The target was the GntR C-terminal domain-containing protein from Actinomycetes.

Target sequence: MSKPKVTGVSMWGLDWEYVASNKDLARRVLVFLEDRRVITDHPDREDFDSTRESADQIRKFLTLEIMNVKAGGELERALKAIRTASRAFVDAAGQDSKLFKSDHRYFKMTLVAYREVVARQVAAISVNFKLPITDELAQLLAEHDLSSHQT

Starting minibinder sequence: QKFNDKEIDNLAKILKATFEAEGFSPKQKKIATSLLKKEFKDVTGFDIKDIKKIVVKGFEIVKKLQ

Co-folded model of the target and the binder:
């Protein structure tokens, strides 16, 4: 459980921000992921630019969240794995998503590969921190045959 | 249709990220990445079962290696 900030006073160099526990950070990450189009859109939607942008949003969000995670721990590794996969997904699109646009089968396979990585990390985070999985992420886990990892 | 070499490289780079969370050594990651690329050469669709099989095989082989 994270400790709240000392309220009402701001002093130079004193950290008044809420120091979130790794569990609170993990929960925040799961909430963010559940509403990302790259996670939730049906692959047949084929919205290449929006999907690429969604993965890049995950990359940027995780860069900030990783700054607040205890170095060397399992949560840091899980978040870095998702961020690495997000960067690789954006790269896989090619400039202006041209590789996705030129081969829709490749887009769908790239999306499935990306979601496998995310699903594996979501499942691990849920188990490690005993966090419930929401409808959209539960759907992701079920599609990737990872629901049995929940407790 | 099989995926071309560029597409295979990109797919393997995405799946390689899963090994970062496992704390694999650089040698284990290199071996796993080579296996991922090799497995994608024969894939012709976008079935999630193919991705699952490739990832599971990669983990099993790497865990058996020193």
């Amino acid at each position: 459980m994270s400790k709240p900030k000392v309220t009402g006073v701001s002093m130079w160099g004193l950290d008044w921000e809420y120091v979130a526990s790794n569990k609170d950070l993990a929960r925040r990450v799961l909430v963010f992921l559940e509403d990302r189009r790259v996670i939730t859109d049906h692959p047949d939607r084929e919205d290449f630019d929006s999907t690429r942008e969604s993965a890049d949003q995950i990359r940027k969000f995780l860069t900030l969240e990783i700054m607040n995670v205890k170095a060397g721990g399992e949560l840091e590794r899980a978040l870095k794995a998702i961020r690495t996969a997000s960067r690789a997904f954006v790269d896989a699109a090619g400039q202006d998503s041209k590789l996705f646009k030129s081969d829709h089968r490749y887009f769908k396979m790239t999306l499935v590969a990306y979601r496998e990585v995310v699903a594996r990390q979501v499942a691990a985070i849920s188990v490690n921190f005993k966090l419930p999985i929401t409808d959209e992420l539960a759907q992701l886990l079920a599609e990737h045959d990872l629901s049995s990892h929940q407790t | 249709q099989k995926f071309n070499d560029k597409e295979i490289d990109n797919l393997a780079k995405i799946l390689k990220a899963t090994f970062e969370a496992e704390g694999f050594s650089p040698k284990q990651k290199k071996i796993a990445t080579s296996l991922l690329k090799k497995e994608f050469k024969d894939v012709t669709g976008f079935d999630i079962k193919d991705i699952k099989k490739i990832v599971v095989k990669g983990f099993e082989i790497v865990k058996k290696l020193q």

All structures and outcomes here were computed, and none was tested experimentally.

Design 1, I14L+I51E, made the modelled interaction much weaker than that of the starting binder. In binder helix 1, Leu14 kept most of the isoleucine's contacts but traded the target's Phe89 for Ala85. In helix 3, Ile51 had rested against target Met109, Val112, Ala113 and Glu116, whereas Glu51 reached only Met109. A carboxylate probably suited this largely nonpolar patch poorly, especially beside another glutamate, though either mutation could have contributed.

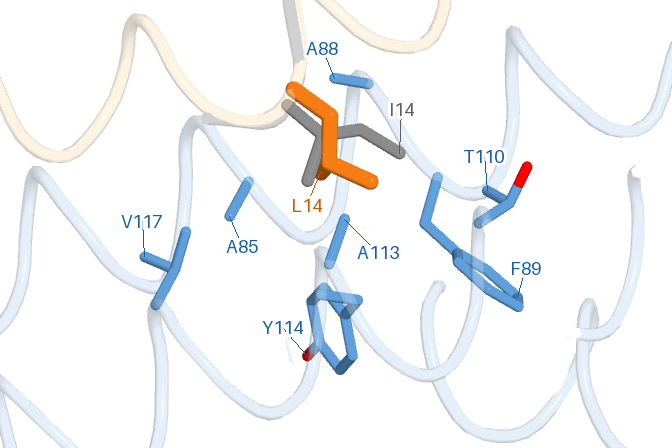
I14L near target Ala85, Phe89 and Tyr114, with the old side chain gray, the new one orange and target residues blue. Each close-up shows one of several predicted models, with close polar atoms joined by dashes; some don't hold up in repeat predictions, and the text doesn't count them.

Design 2, E7Q+I51V, gave a stronger modelled interaction than the start. Glu7 in binder helix 1 had sat near the target's Asp103, like charge against like; neutral Gln7 hydrogen-bonded to it and still touched target Tyr106. Val51 kept the isoleucine's partners, while binder Ile14 lost target Thr110. Relief of charge repulsion was a plausible explanation, but the mutations were not separated. Both were carried forward.

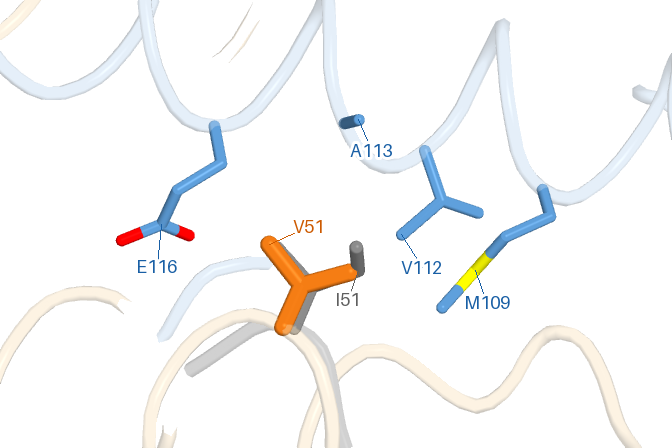
I51V beside target Met109, Val112, Ala113 and Glu116.

With Q7K+A21W, design 3 had a much weaker predicted interaction than the best design so far. Lys7 formed a salt bridge with target Asp103. Further along helix 1, Trp21 lay against target Arg77, Lys80 and Ala81 and made new hydrogen bonds, but the bond from Ala21's backbone to Arg77 disappeared. Contacts elsewhere also went, suggesting that the bulky ring disturbed the fit.

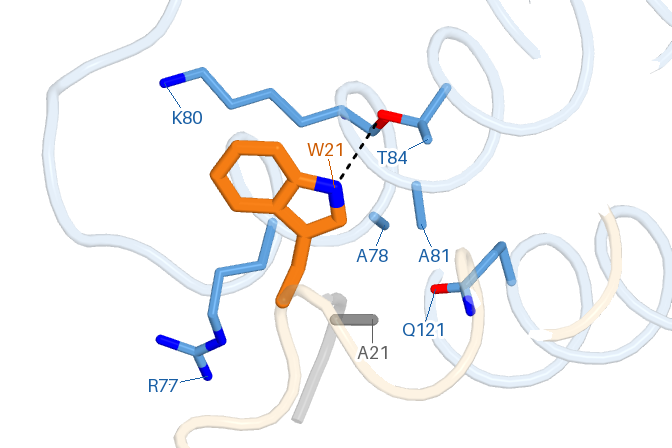
A21W among target Arg77, Lys80, Ala81 and Thr84.

Design 4, Q7K+L11K, greatly weakened the modelled interaction. The binder could not be placed reliably, so its new contacts were unknown. Leu11 in helix 1 had covered target Met109 and Thr110, and burying a charge there may have been costly.

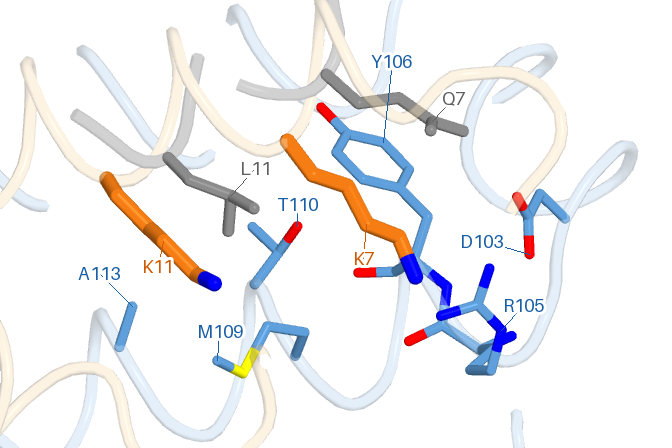
Q7K+L11K laid onto the earlier design's pose, near target Asp103, Met109 and Thr110.

Design 5 introduced T18V+F46T, and the modelled interaction grew stronger. Thr18 in helix 1 had only grazed the target, while Val18 settled against its Val117; replacing a hydroxyl with a methyl probably suited that nonpolar neighbour. In the binder loop before helix 3, the smaller Thr46 retained the phenylalanine's contacts with target Arg105, Lys108 and Met109. Neither mutation could be credited alone, and both joined E7Q+I51V in the best design so far.

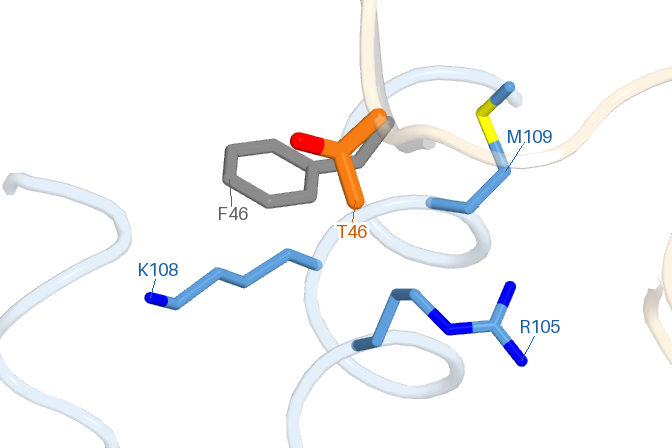
F46T beside target Arg105, Lys108 and Met109.

In design 6, F40H+T44V, the predicted interaction became far weaker. Phe40 in binder helix 2 had brushed target Met109, but His40 made no consistent contact. Loop residue Val44 lost the hydrogen bond from Thr44's backbone to target Arg105. Since valine has the same backbone groups, this suggested a change in local shape.

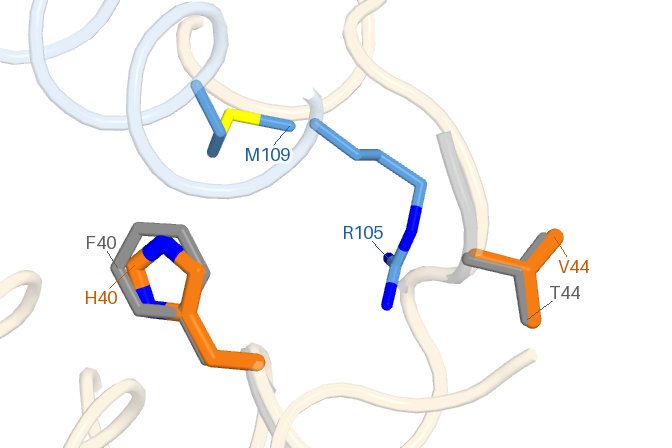
F40H+T44V with target Arg105 and Met109.

Design 7, Q1G+I14T, left the modelled interaction about the same and was not kept. The binder's first residue lost its backbone hydrogen bond to target Arg105. Thr14 gave up target Ala88 and Phe89 but held Ala113 and Tyr114, while binder Leu11 picked up target Tyr106. A smaller branched residue thus seemed tolerable at position 14.

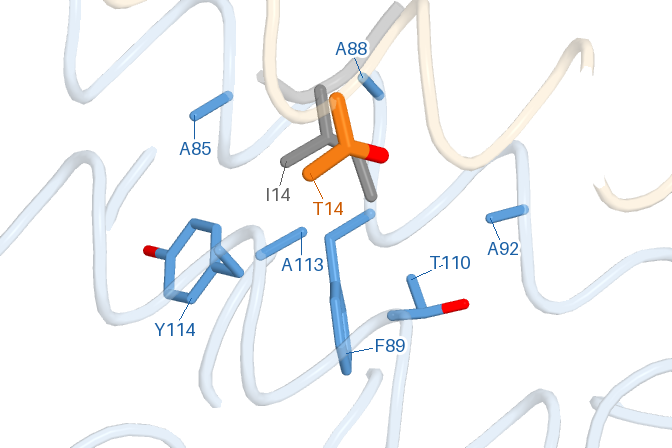
I14T among target Ala88, Phe89, Ala113 and Tyr114.

Design 8, Q7R+L11I, made little difference to the predicted interaction and was set aside. Arg7 replaced the hydrogen bond to target Asp103 with a salt bridge. Ile11 stayed on target Met109 and exchanged Thr110 for Tyr106. A positive charge at binder position 7 was apparently acceptable, which cast more suspicion on A21W and L11K in the earlier lysine designs.

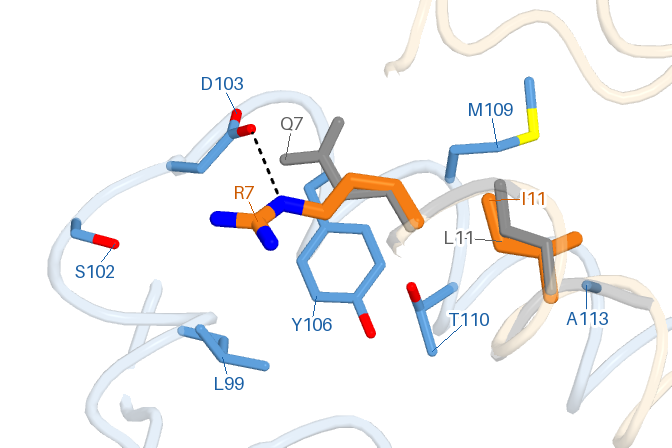
Q7R+L11I near target Asp103, Tyr106, Met109 and Thr110.

For design 9, Q1Y+Q7V, the modelled interaction was much weaker. Tyr1 leaned on target Arg105 without the former backbone hydrogen bond, and Val7 touched target Tyr106 but had no polar group for Asp103. The binder shifted: its Phe3, Leu11 and Leu15 lost contacts, while its Lys52 gained a salt bridge to target Asp145. The lost hydrogen bonds may have helped position helix 1.

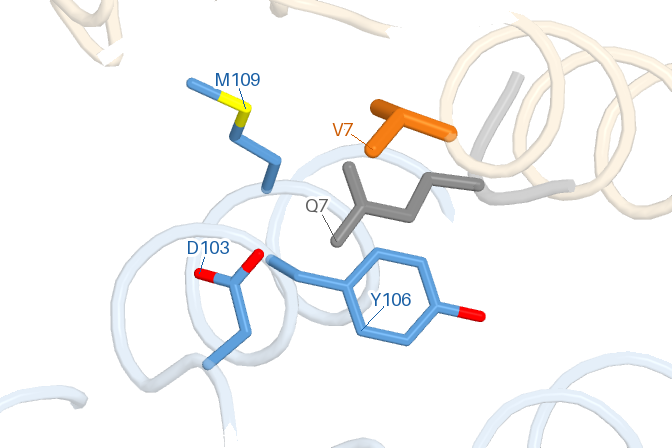
Q7V beside target Asp103 and Tyr106.

Design 10 carried Q7N+A21L and sharply weakened the predicted interaction. Asn7, shorter than glutamine, no longer bonded to target Asp103. Leu21 contacted target Arg77, Lys80 and Ala81 but lost the backbone hydrogen bond, and binder Glu20 lost its bond to target Thr84. As with tryptophan, bulk at position 21 may have kept the helix from seating properly.

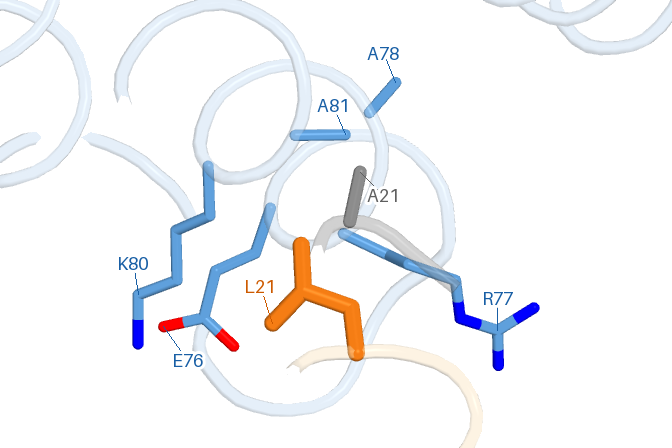
A21L near target Arg77, Lys80 and Ala81, with the old binder laid onto the new pose.

With I14H+D47S in design 11, the modelled interaction got weaker. His14 kept the isoleucine's partners, added target Ala85 and hydrogen-bonded to the backbone of target Phe89. Binder loop position 47 hardly met the target before or after. The contacts did not explain the decline, although burying a polar ring might have carried a cost.

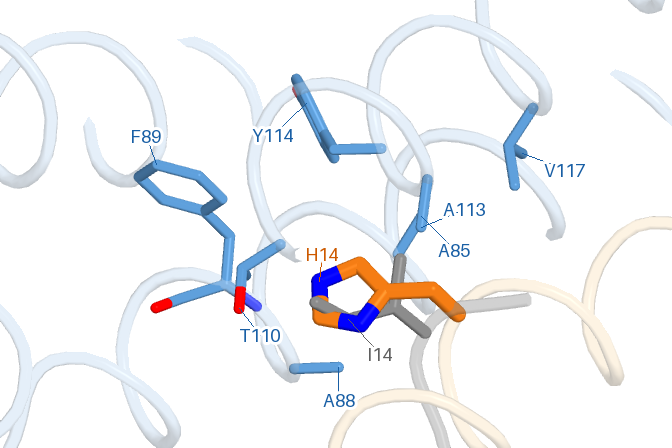
I14H among target Ala85, Ala88, Phe89 and Tyr114.

Design 12, E20K+G45I, produced a far weaker modelled interaction. In helix 1, Lys20 lay along target Lys80, Ala81 and Thr84, giving up the glutamate's hydrogen bond to Thr84 and bringing positive charge toward a basic region. Ile45 reached target Met109, but neighbouring binder Thr46 lost target Arg105 and Lys108. Either the charge reversal or the loss of a flexible loop glycine could have been responsible.

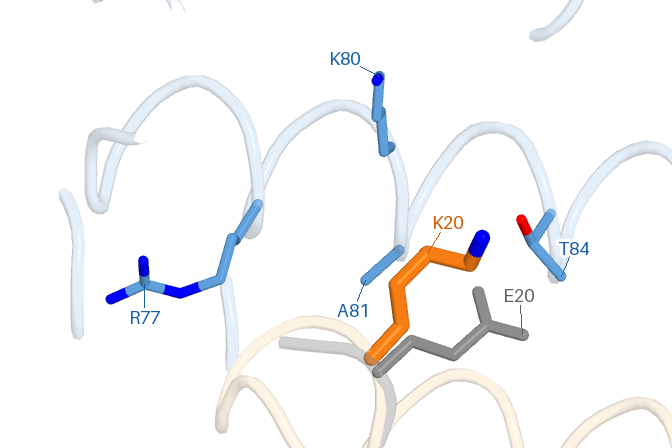
E20K near target Arg77, Lys80 and Thr84.

After V18I+I48A in design 13, the predicted interaction was essentially unchanged, and neither mutation was retained. Ile18 touched target Arg120 as well as Val117. In helix 3, Ala48 kept target His144 but lost Val112 and Glu143. The gains and losses may have cancelled, or both may have mattered little.

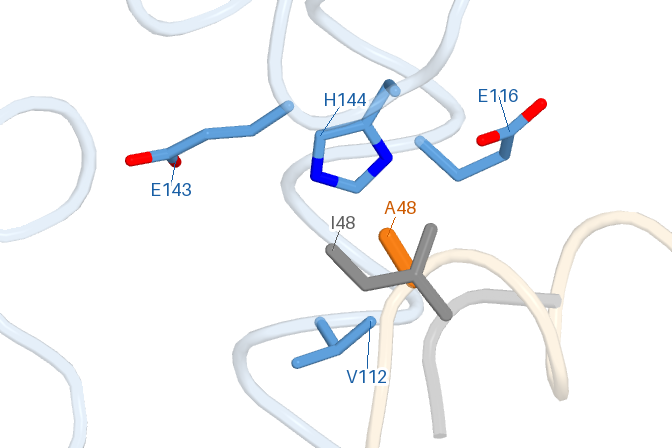
I48A with target Val112, Glu143 and His144.

Design 14, V18G+T44Q, weakened the modelled interaction. Gly18 had no side chain to cover target Val117, and Gln44 lost the backbone bond to target Arg105. Binder Glu20 and Ala21 also lost their hydrogen bonds, perhaps because glycine loosened that stretch of helix 1.

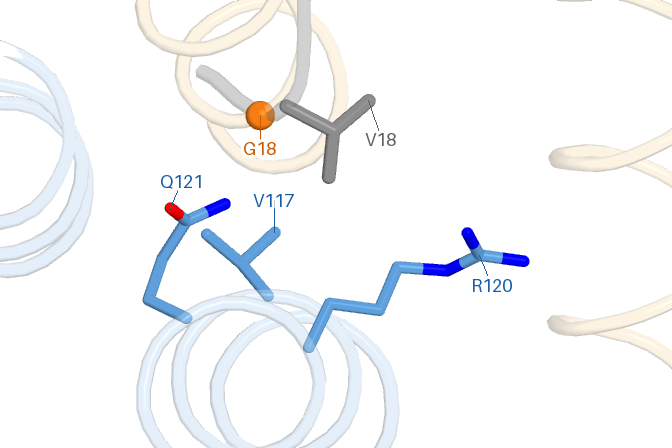
V18G near target Val117, Arg120 and Gln121.

In design 15, K13R+L15T, the predicted interaction held about level, leaving the best design so far in place. In helix 1, Lys13 had only skimmed target Ala88, whereas Arg13 formed a salt bridge with target Asp91. Thr15 largely gave up the leucine's contact with target Ala113. The added charge pair brought no net benefit in this combination.

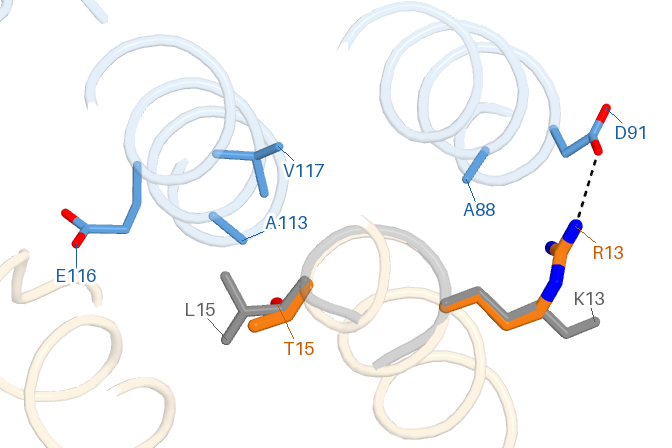
K13R+L15T with target Ala88, Asp91 and Ala113.

Design 16, L15F+V18I, left the modelled interaction much weaker. Phe15 still met target Ala113, and Ile18 again reached target Val117 and Arg120, so the contacts offered no explanation. Because V18I had been tolerated in design 13, the large ring at position 15 was the likelier cause.

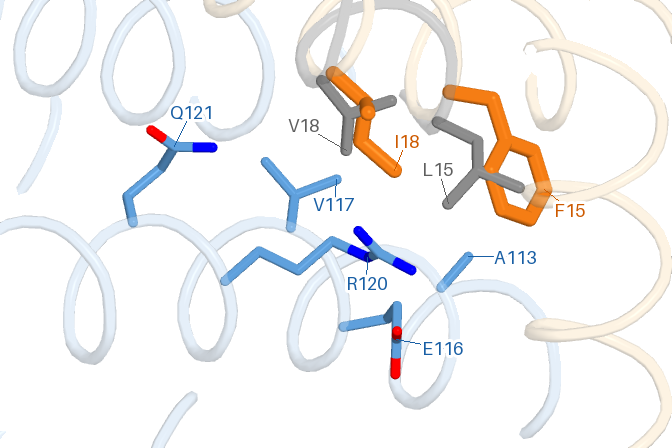
L15F+V18I beside target Ala113, Val117 and Arg120.

Design 17, A21G+I48V, roughly matched the best design so far in predicted strength and did not replace it. Gly21 lost the backbone bond to target Arg77, and Val48 kept target Val112 and His144 but not Glu143. That bond therefore looked dispensable, pointing to size as the more probable difficulty with Trp21 and Leu21.

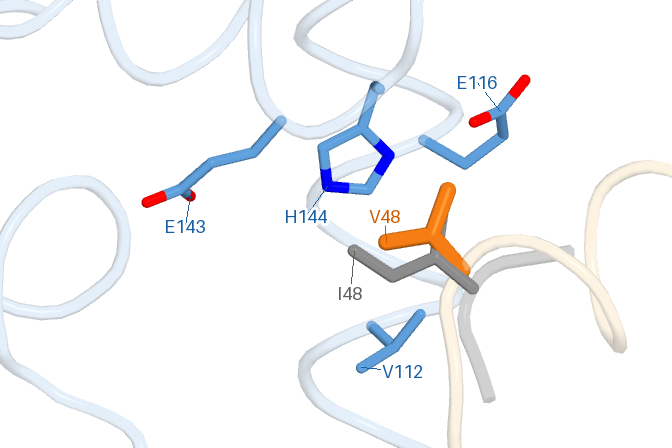
I48V near target Val112, Glu143 and His144.

With I14K+I48D, design 18 showed a far weaker modelled interaction, and no dependable binding arrangement emerged. Binder Ile14 had occupied the target's hydrophobic patch of Ala88, Phe89, Ala113 and Tyr114, while Ile48 had adjoined target Val112 and Glu143. A buried lysine or an aspartate near a glutamate could each have been unfavorable.

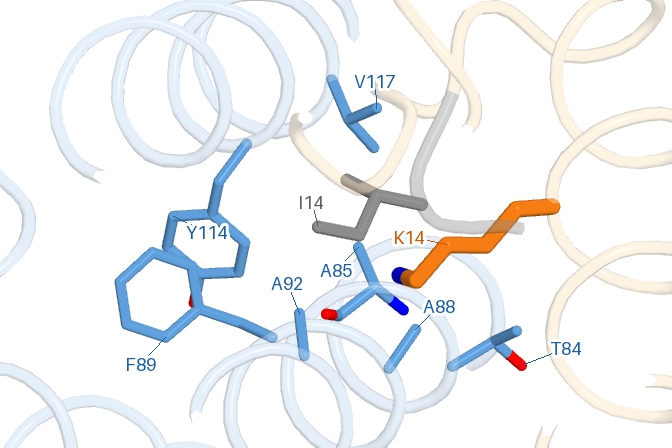
I14K laid onto the earlier design's pose, near target Ala88, Phe89 and Tyr114.

The best design overall was design 5, carrying E7Q+T18V+F46T+I51V. Its interface was predicted with confidence, and its modelled interaction was stronger than the starting binder's.

Final sequence: QKFNDKQIDNLAKILKAVFEAEGFSPKQKKIATSLLKKEFKDVTGTDIKDVKKIVVKGFEIVKKLQ

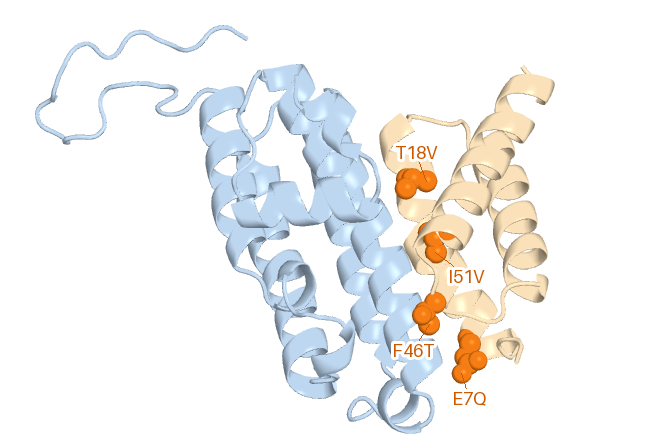
The final complex, with the target pale blue, the binder pale orange and the side chains of E7Q+T18V+F46T+I51V as orange spheres.

Because mutations came in pairs, the preferences at single positions remained inferences. The predictions favored moderately sized nonpolar side chains at the centre of the interface: binder Leu11 on target Met109, Ile14 on target Phe89 and Tyr114, Val18 on target Val117, and Val51 on target Val112 and Ala113. Around these, they favored a residue at binder position 7 able to hydrogen-bond with target Asp103, such as glutamine, along with Glu20 facing target Thr84 and a Thr44-Gly45-Thr46 loop beside target Arg105. Binder position 48 tolerated smaller nonpolar residues. The changes to avoid, as modelled, were charges at binder positions 11, 14, 48 and 51, an aromatic ring at 15, glycine at 18 and bulky residues at 21, even where they added contacts.